An exposed β-sheet poses an awkward chemical problem for a small helical binder: polar and nonpolar groups lie side by side, and any polar group that is covered needs a new partner to replace water. The site considered here, on an AMIN-like domain-containing protein from Nocardiaceae, was made of such strands and their adjoining loops.

Target sequence: MRIGSPPPKAPPSLVVPGTETNAPLPIAEVTAVAIEHLDDRSRVTYHLSGTGTVTWKVEYVSEAIRGGDNHVVDVNGSSILQIDIMGATALQQFPPIETSGGTISSVETALVSGEIVQSFVGTAAGRPEFQATGMESPGQIVVDVFYAPA

Starting 64-residue minibinder: GKIDLKEVDRELREFYAAYRRKGNKDPKQAIEFFTKRFAYHFNVKEEDVYKALKKVKLGRELMR

Backbone model:
Amino acid sequence: MRIGSPPPKAPPSLVVPGTETNAPLPIAEVTAVAIEHLDDRSRVTYHLSGTGTVTWKVEYVSEAIRGGDNHVVDVNGSSILQIDIMGATALQQFPPIETSGGTISSVETALVSGEIVQSFVGTAAGRPEFQATGMESPGQIVVDVFYAPA
Amino acid sequence: GKIDLKEVDRELREFYAAYRRKGNKDPKQAIEFFTKRFAYHFNVKEEDVYKALKKVKLGRELMR
């Protein structure tokens, strides 16, 4: 029972300097998805730009079901974290990430609608502890997936 | 499905604080954004979120 056991609820998270938008509401953009393997965790970072306030939720799911068309995503991992980011768009596709040597095995991120980006993170072990943090300057959503304590 | 008013109250306060930090001051927009986002994230109906907002202090203040 560690950092980030409960998923963050729809917390607002962000001031992000932005590009122009003429959407009816201010909207951020997910510009990159990055993974690091650290000594005690693996970390996925969703980089954000724009001036919109985002809200996000992270939770374990038994099946990766992509919003919109409800297709099942084949996520490589022992368990699956779902990260939903609302108030953000993506102007590019994110290739699936496969990785080894840490607590995260895969990341699959896609735009679901004009303001929802959804990511699935496959973990190496069954339901490790996680923590999710929103950051400003620069805008980021950071999801840490921890090794079990000794 | 049910909506926990304590959770709505906490989430709304956090959302509105961030909304204001970005320089925004439109209570009606804040209610609209929050309602849609809470409904999506917690898989509940927007109508039920809106009703719950009328039952919490900050929600009533923003909806007046």
């Amino acid at each position: 029972m560690r950092i980030g056991s409960p998923p963050p609820k729809a917390p607002p998270s962000l001031v992000v300097p932005g590009t122009e938008t003429n959407a009816p509401l201010p909207i951020a953009e997910v510009t990159a998805v990055a993974i690091e393997h650290l000594d005690d965790r693996s970390r996925v970072t969703y980089h954000l730009s724009g001036t919109g306030t985002v809200t996000w939720k992270v939770e374990y799911v038994s099946e990766a079901i992509r919003g919109g068309d409800n297709h099942v995503v084949d996520v490589n991992g022992s368990s699956i974290l779902q990260i939903d980011i609302m108030g953000a768009t993506a102007l590019q596709q994110f290739p699936p990430i496969e990785t080894s040597g840490g607590t995260i095995s895969s990341v699959e991120t896609a735009l679901v609608s004009g303001e929802i980006v959804q990511s699935f993170v496959g973990t190496a072990a069954g339901r490790p502890e996680f923590q999710a943090t929103g950051m400003e300057s620069p805008g980021q959503i950071v999801v840490d997936v921890f090794y079990a304590p000794a | 499905g049910k909506i926990d008013l304590k959770e709505v109250d906490r989430e709304l306060r956090e959302f509105y604080a961030a909304y204001r930090r970005k320089g925004n001051k439109d209570p009606k927009q804040a209610i609209e954004f929050f309602t849609k986002r809470f409904a999506y994230h917690f898989n509940v109906k927007e109508e039920d979120v809106y009703k719950a907002l009328k039952k919490v202090k900050l929600g009533r203040e923003l909806m007046r």

Nothing was measured in the laboratory; all structures and outcomes were computed. Each step altered the best design so far, called the template, and was compared with it. All changes were in the binder, and residues are the binder's unless assigned to the target.

In step 1, with K22N, R37H and H41F, the complex was predicted to be more loosely bound. K22, in the first helix, had hydrogen-bonded to the backbone of target L14 and G52. In the second helix, R37 had bonded to the backbone of target T53, and H41 to both backbone and side chain of target T55. The shorter replacements at 22 and 37 and the nonpolar ring at 41 may have broken these links, but the variant could not be placed reliably.

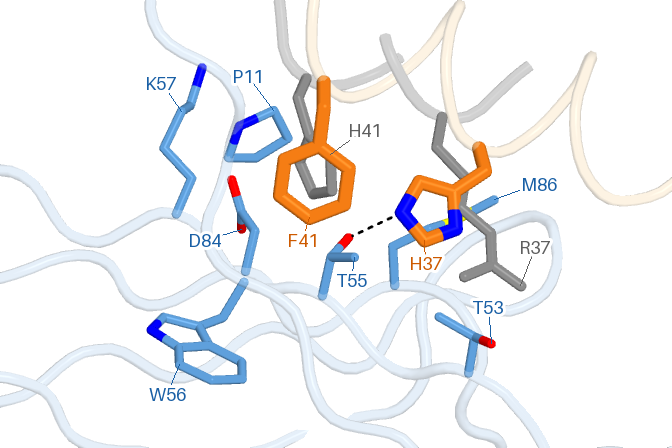
H41F and R37H near target T53, T55, K57 and M86, with old side chains gray, new ones orange and target residues blue. Each close-up shows one of several predicted models, with close polar atoms joined by dashes; the text counts only contacts that most of the models share.

When the binder took on K22N, R37H and N43K in step 2, its predicted engagement was impaired. Loop residue N43 had made no lasting contact. H41 was retained this time, so its replacement was not the only way to unsettle the starting arrangement. The new contacts were uncertain.

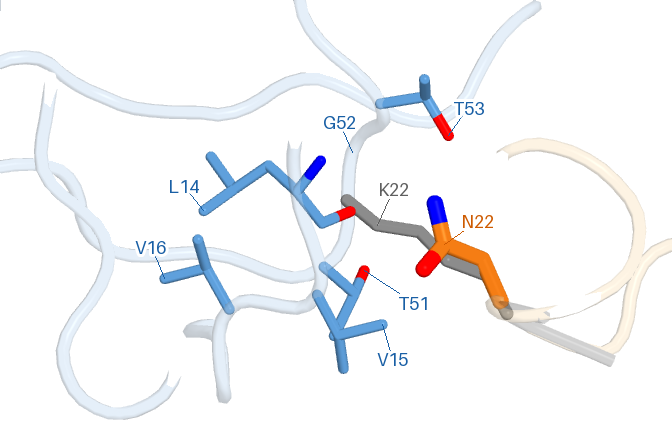
K22N, overlaid on the template pose, near target L14, V15 and G52.

Against the template, the E32K, F33K and F42N variant of step 3 was probably the weaker binder. In the second helix, F33 had rested against target L25, F42 had grazed target K57, and E32 had had no regular partner. Lysine is a poor match for a leucine surface, and losing two aromatic rings might also have disturbed the fold, although no dependable pose emerged to test either idea.

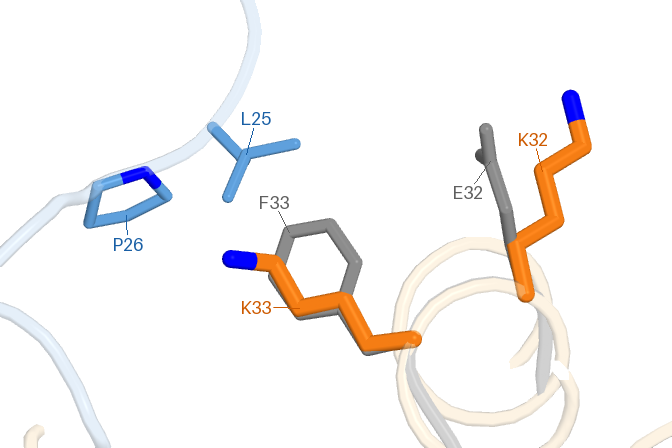
F33K and E32K, overlaid on the template pose, near target L25 and P26.

After E11S, K22R and R37E in step 4, the predicted affinity was lower, and the binding mode was unresolved. E11 had not been part of the interface. Arginine kept the charge at 22 but altered its shape, while glutamate at 37 could not donate the hydrogen bond that R37 had given to the target T53 backbone.

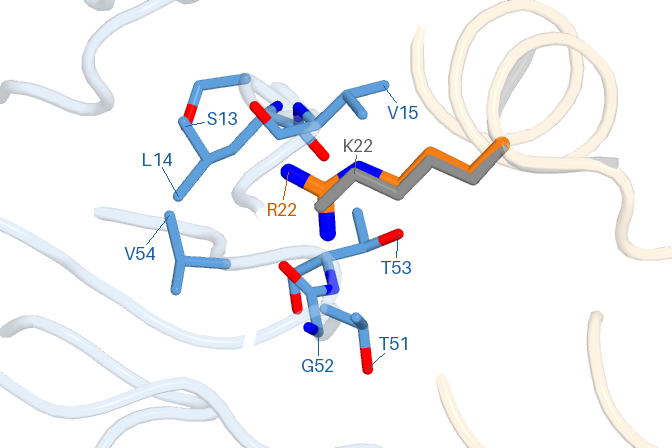
K22R, overlaid on the template pose, near target L14, V15 and G52.

With R10M, E14V and A18L in step 5, the modelled complex seemed more loosely held. On the first helix, R10 had lain close to the like charge of target K9, E14 had brushed target P12, and A18 had just reached target S13 and T53. Removing a repulsion and adding nonpolar surface might have been expected to help, so the old contacts did not explain the result, and no new ones were established.

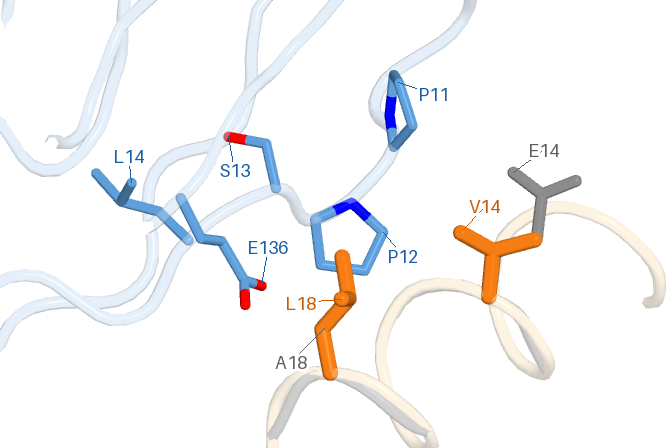
A18L and E14V, overlaid on the template pose, near target P12, S13 and L14.

Given R10L, E14I and R37N in step 6, the binder was expected to engage less well. The charge beside target K9 was again removed without net benefit. Asparagine offered less surface than R37 had laid over target T55 and M86, a plausible cost, though the variant found no well-defined position.

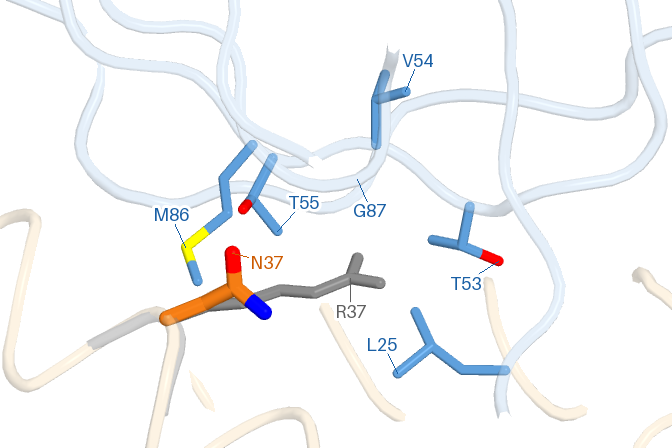
R37N, overlaid on the template pose, near target T53, T55 and M86.

The step 7 variant, carrying E14A, K22P and K36L, was predicted to be a weaker binder than the template, and its placement was doubtful. Proline could not reproduce the hydrogen bonds of K22 and may have distorted the first helix. Leucine might have suited target M86, against which K36 had packed, but its effect could not be separated from that of the proline or the peripheral E14A.

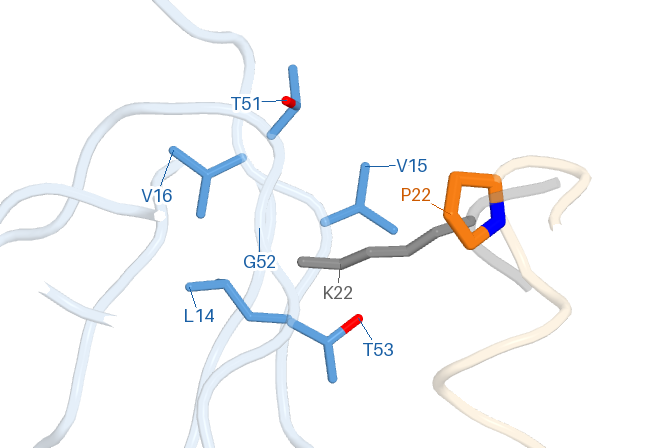
K22P, overlaid on the template pose, near target L14, V15 and G52.

After E11L, R37L and F42S in step 8, the computed affinity fell. Leucine at 37 could in principle cover target M86, but it offered no hydrogen bond to target T53 or T55. E11 and F42 had contributed little direct contact. Without a trustworthy pose, the lost polar group at 37 was only a candidate cause.

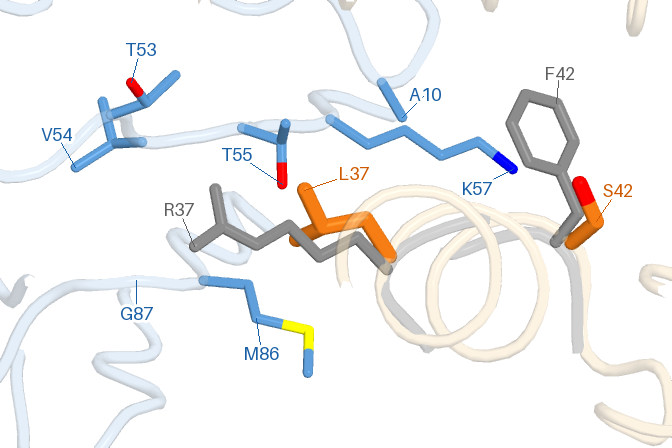
R37L and F42S, overlaid on the template pose, near target T55, K57 and M86.

With E7D, Y40E and H41R in step 9, the predicted association was looser, and its geometry was uncertain. E7 had lain outside the interface, whereas Y40 had hydrogen-bonded to target D84 and packed against target M86 and I116. Glutamate would bring a negative charge toward that aspartate, and arginine at 41 a positive charge toward target K57, so either could have been repelled.

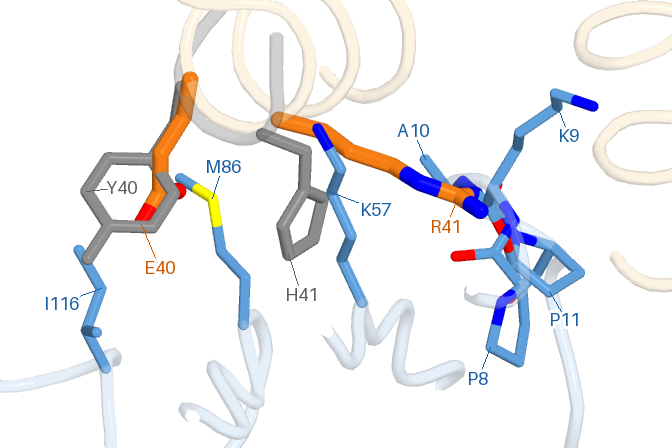
H41R and Y40E, overlaid on the template pose, near target K57, M86 and I116.

When the binder took on N24H, R37H and H41F in step 10, its predicted engagement was enhanced, and this variant became the template. The pose shifted. Where N24 had made no stable contact, H24 reached from the loop between the helices to pack against target P26 and bond to the backbone of target T51. H37 gave up the bond to target T53 and formed one to target T55, still covering target M86. F41 lost the hydrogen bonds of H41 but lay across target T55, W56, K57, D84 and M86, and also met target M1.

Histidine at 37 thus appeared to take over the polar role at target T55, leaving 41 free to be nonpolar. The same pair had fared poorly in step 1, with K22N in place of N24H, so its value evidently depended on the residues around the loop.

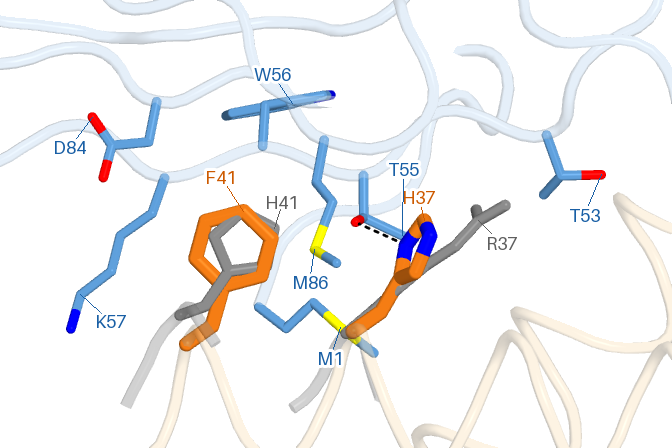
H41F and R37H near target T55, W56, K57, D84 and M86.

Against this new template, the K22N, E32K and N43K variant of step 11 was predicted to be a much weaker binder. K22 had by now only packed against target T51, and neither E32 nor N43 had held a consistent contact. The variant had no credible pose, and the old contacts did not account for so large a loss. Both added lysines had also appeared in earlier unfavorable steps, though never alone.

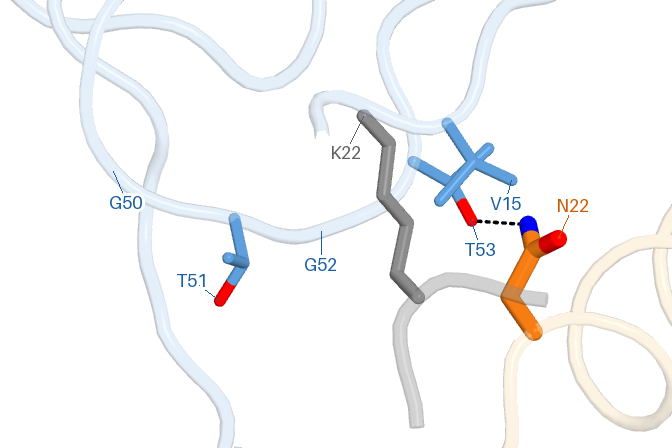
K22N near target G50, T51, G52 and T53.

After H24E, H37R and V56R in step 12, the predicted affinity was far lower, with no settled binding mode. Glutamate removed the ring that had met target P26 and bonded to target T51, and arginine replaced the compact histidine on target T55. V56, in a loop, had been away from the interface. Losing the two histidines was the likeliest explanation.

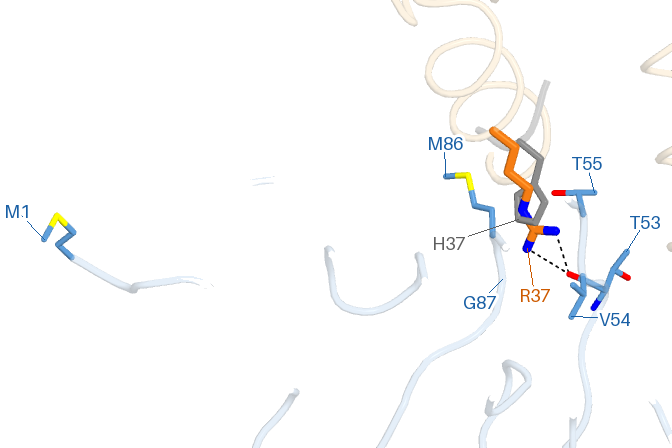
H37R near target T53, V54, T55 and M86.

With E11M, R21Q and Y40K in step 13, the complex was computed to be much more loosely bound. In the template, E11 had touched target M1 and R21 had formed a salt bridge with target E136, which neutral glutamine could not keep. Lysine at 40 might have paired with target D84, but it lacked a ring to cover target M86 and I116. The model gave no firm arrangement from which to apportion the loss.

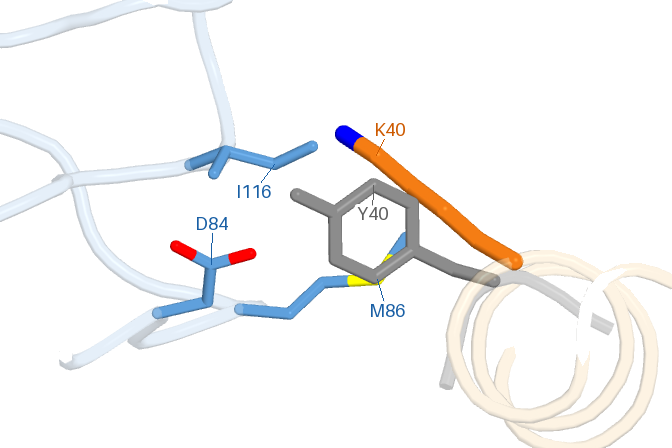
Y40K, overlaid on the template pose, near target D84, M86 and I116.

When the binder took on K22N, F33L and F42N in step 14, its predicted engagement was greatly enhanced, and all three changes passed into the template. N22 kept the packing against target T51 and added a hydrogen bond to target T53, while H24 gained a further bond to target T51. L33 only skimmed target L25 and P26, and N42 gave up the contact of F42 with target M1.

A short amide plausibly suited this threonine-bearing loop once H24 was beside it. However, K22N had been part of three unfavorable steps, one of them with H24 present, and F42N part of another, so the gain could be assigned only to the combination.

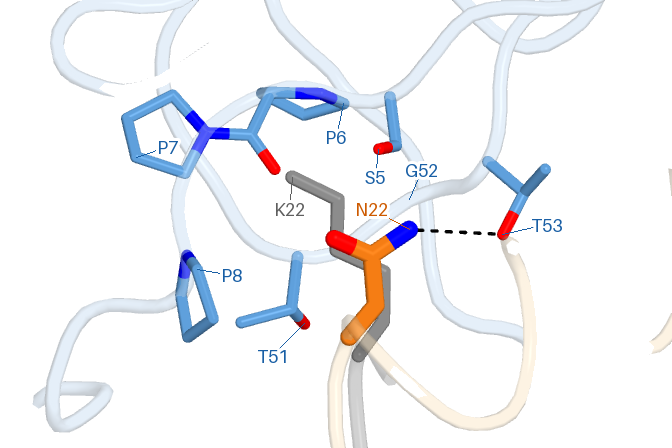
K22N near target T51, G52 and T53.

Relative to that template, the N22K, H24N and H37R variant of step 15 was probably a far weaker binder. K22 still touched target T51 but lacked the bond to target T53, and N24 lost the bonds to target T51 and scarcely reached target P26. R37 bonded to target T55 and the target T53 backbone, yet the pose shifted, and F15 and Q29 lost their packing against target T55 and P26, respectively. Extra bonding at 37 apparently could not offset the weakened hold on the target's loops.

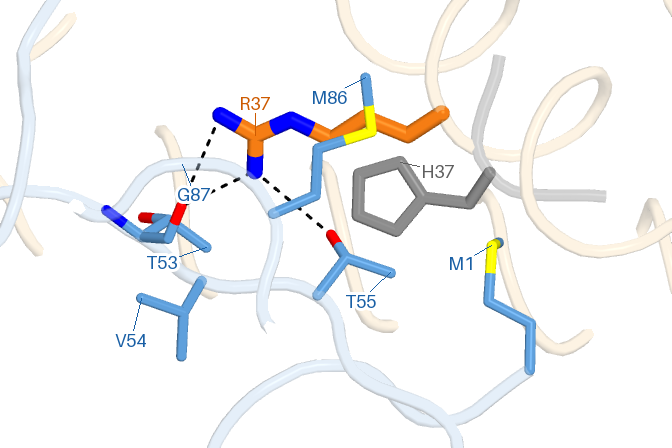
H37R near target T53, V54, T55 and M86.

After N22T, K36Y and Y40F in step 16, the expected affinity was far lower, and no convincing pose remained. Tyrosine at 36 could not keep the salt bridge that K36 had been making with target E115. Phenylalanine retained the ring at 40 but not the hydroxyl that had bonded to target D84, and threonine at 22 may have been too short to reach target T53. Any of the three could have contributed.

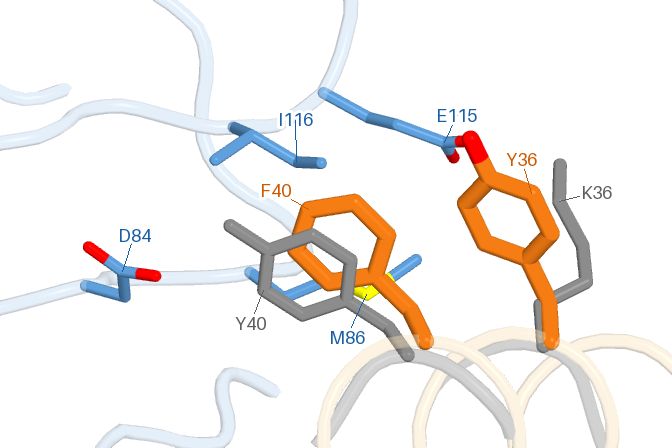
Y40F and K36Y, overlaid on the template pose, near target D84, M86, E115 and I116.

The best design overall was that of step 14, which carried K22N, N24H, F33L, R37H, H41F and F42N. It was predicted to bind far better than the start, and its interface was modelled with confidence.

Final sequence: GKIDLKEVDRELREFYAAYRRNGHKDPKQAIELFTKHFAYFNNVKEEDVYKALKKVKLGRELMR

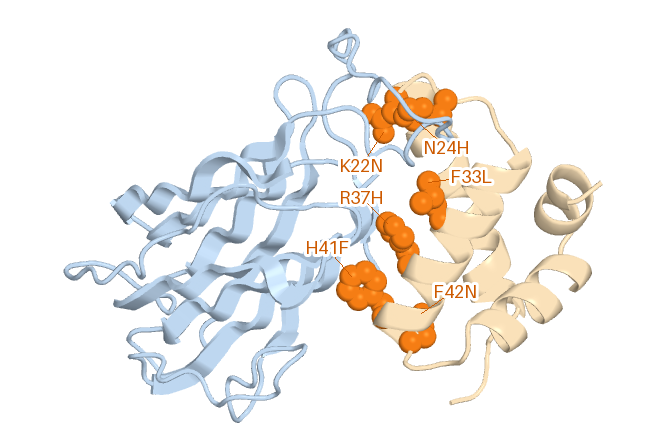
The final complex, with the target pale blue, the binder pale orange and side chains that differ from the start as orange spheres.

The predictions favored rings laid across the target's strands, with hydrogen-bonding groups placed to meet its polar side chains. The center was carried by H37, bonded to target T55 and covering target V54 and M86; by F41, spread over target T55, W56, K57, D84 and M86; and by Y40, with its ring on target M86 and I116 and its hydroxyl at target D84. At the target's loops, the preferred side chains were a short amide at 22, bonded to target T53, and histidine at 24, engaging target T51 and P26. F15 packed against target T53 and T55, and Q29 against target L25 and P26, while positive charges at 21 and 36 met target E136 and E115.

The predictions disfavored variants that replaced Y40, removed either salt bridge, or gave up the histidines at 24 and 37 once both were present. Adding nonpolar residues along the first helix brought no predicted gain in the combinations tried. Because every step made several changes at once, these preferences applied to sets of residues, and the same substitution could fare quite differently in different company.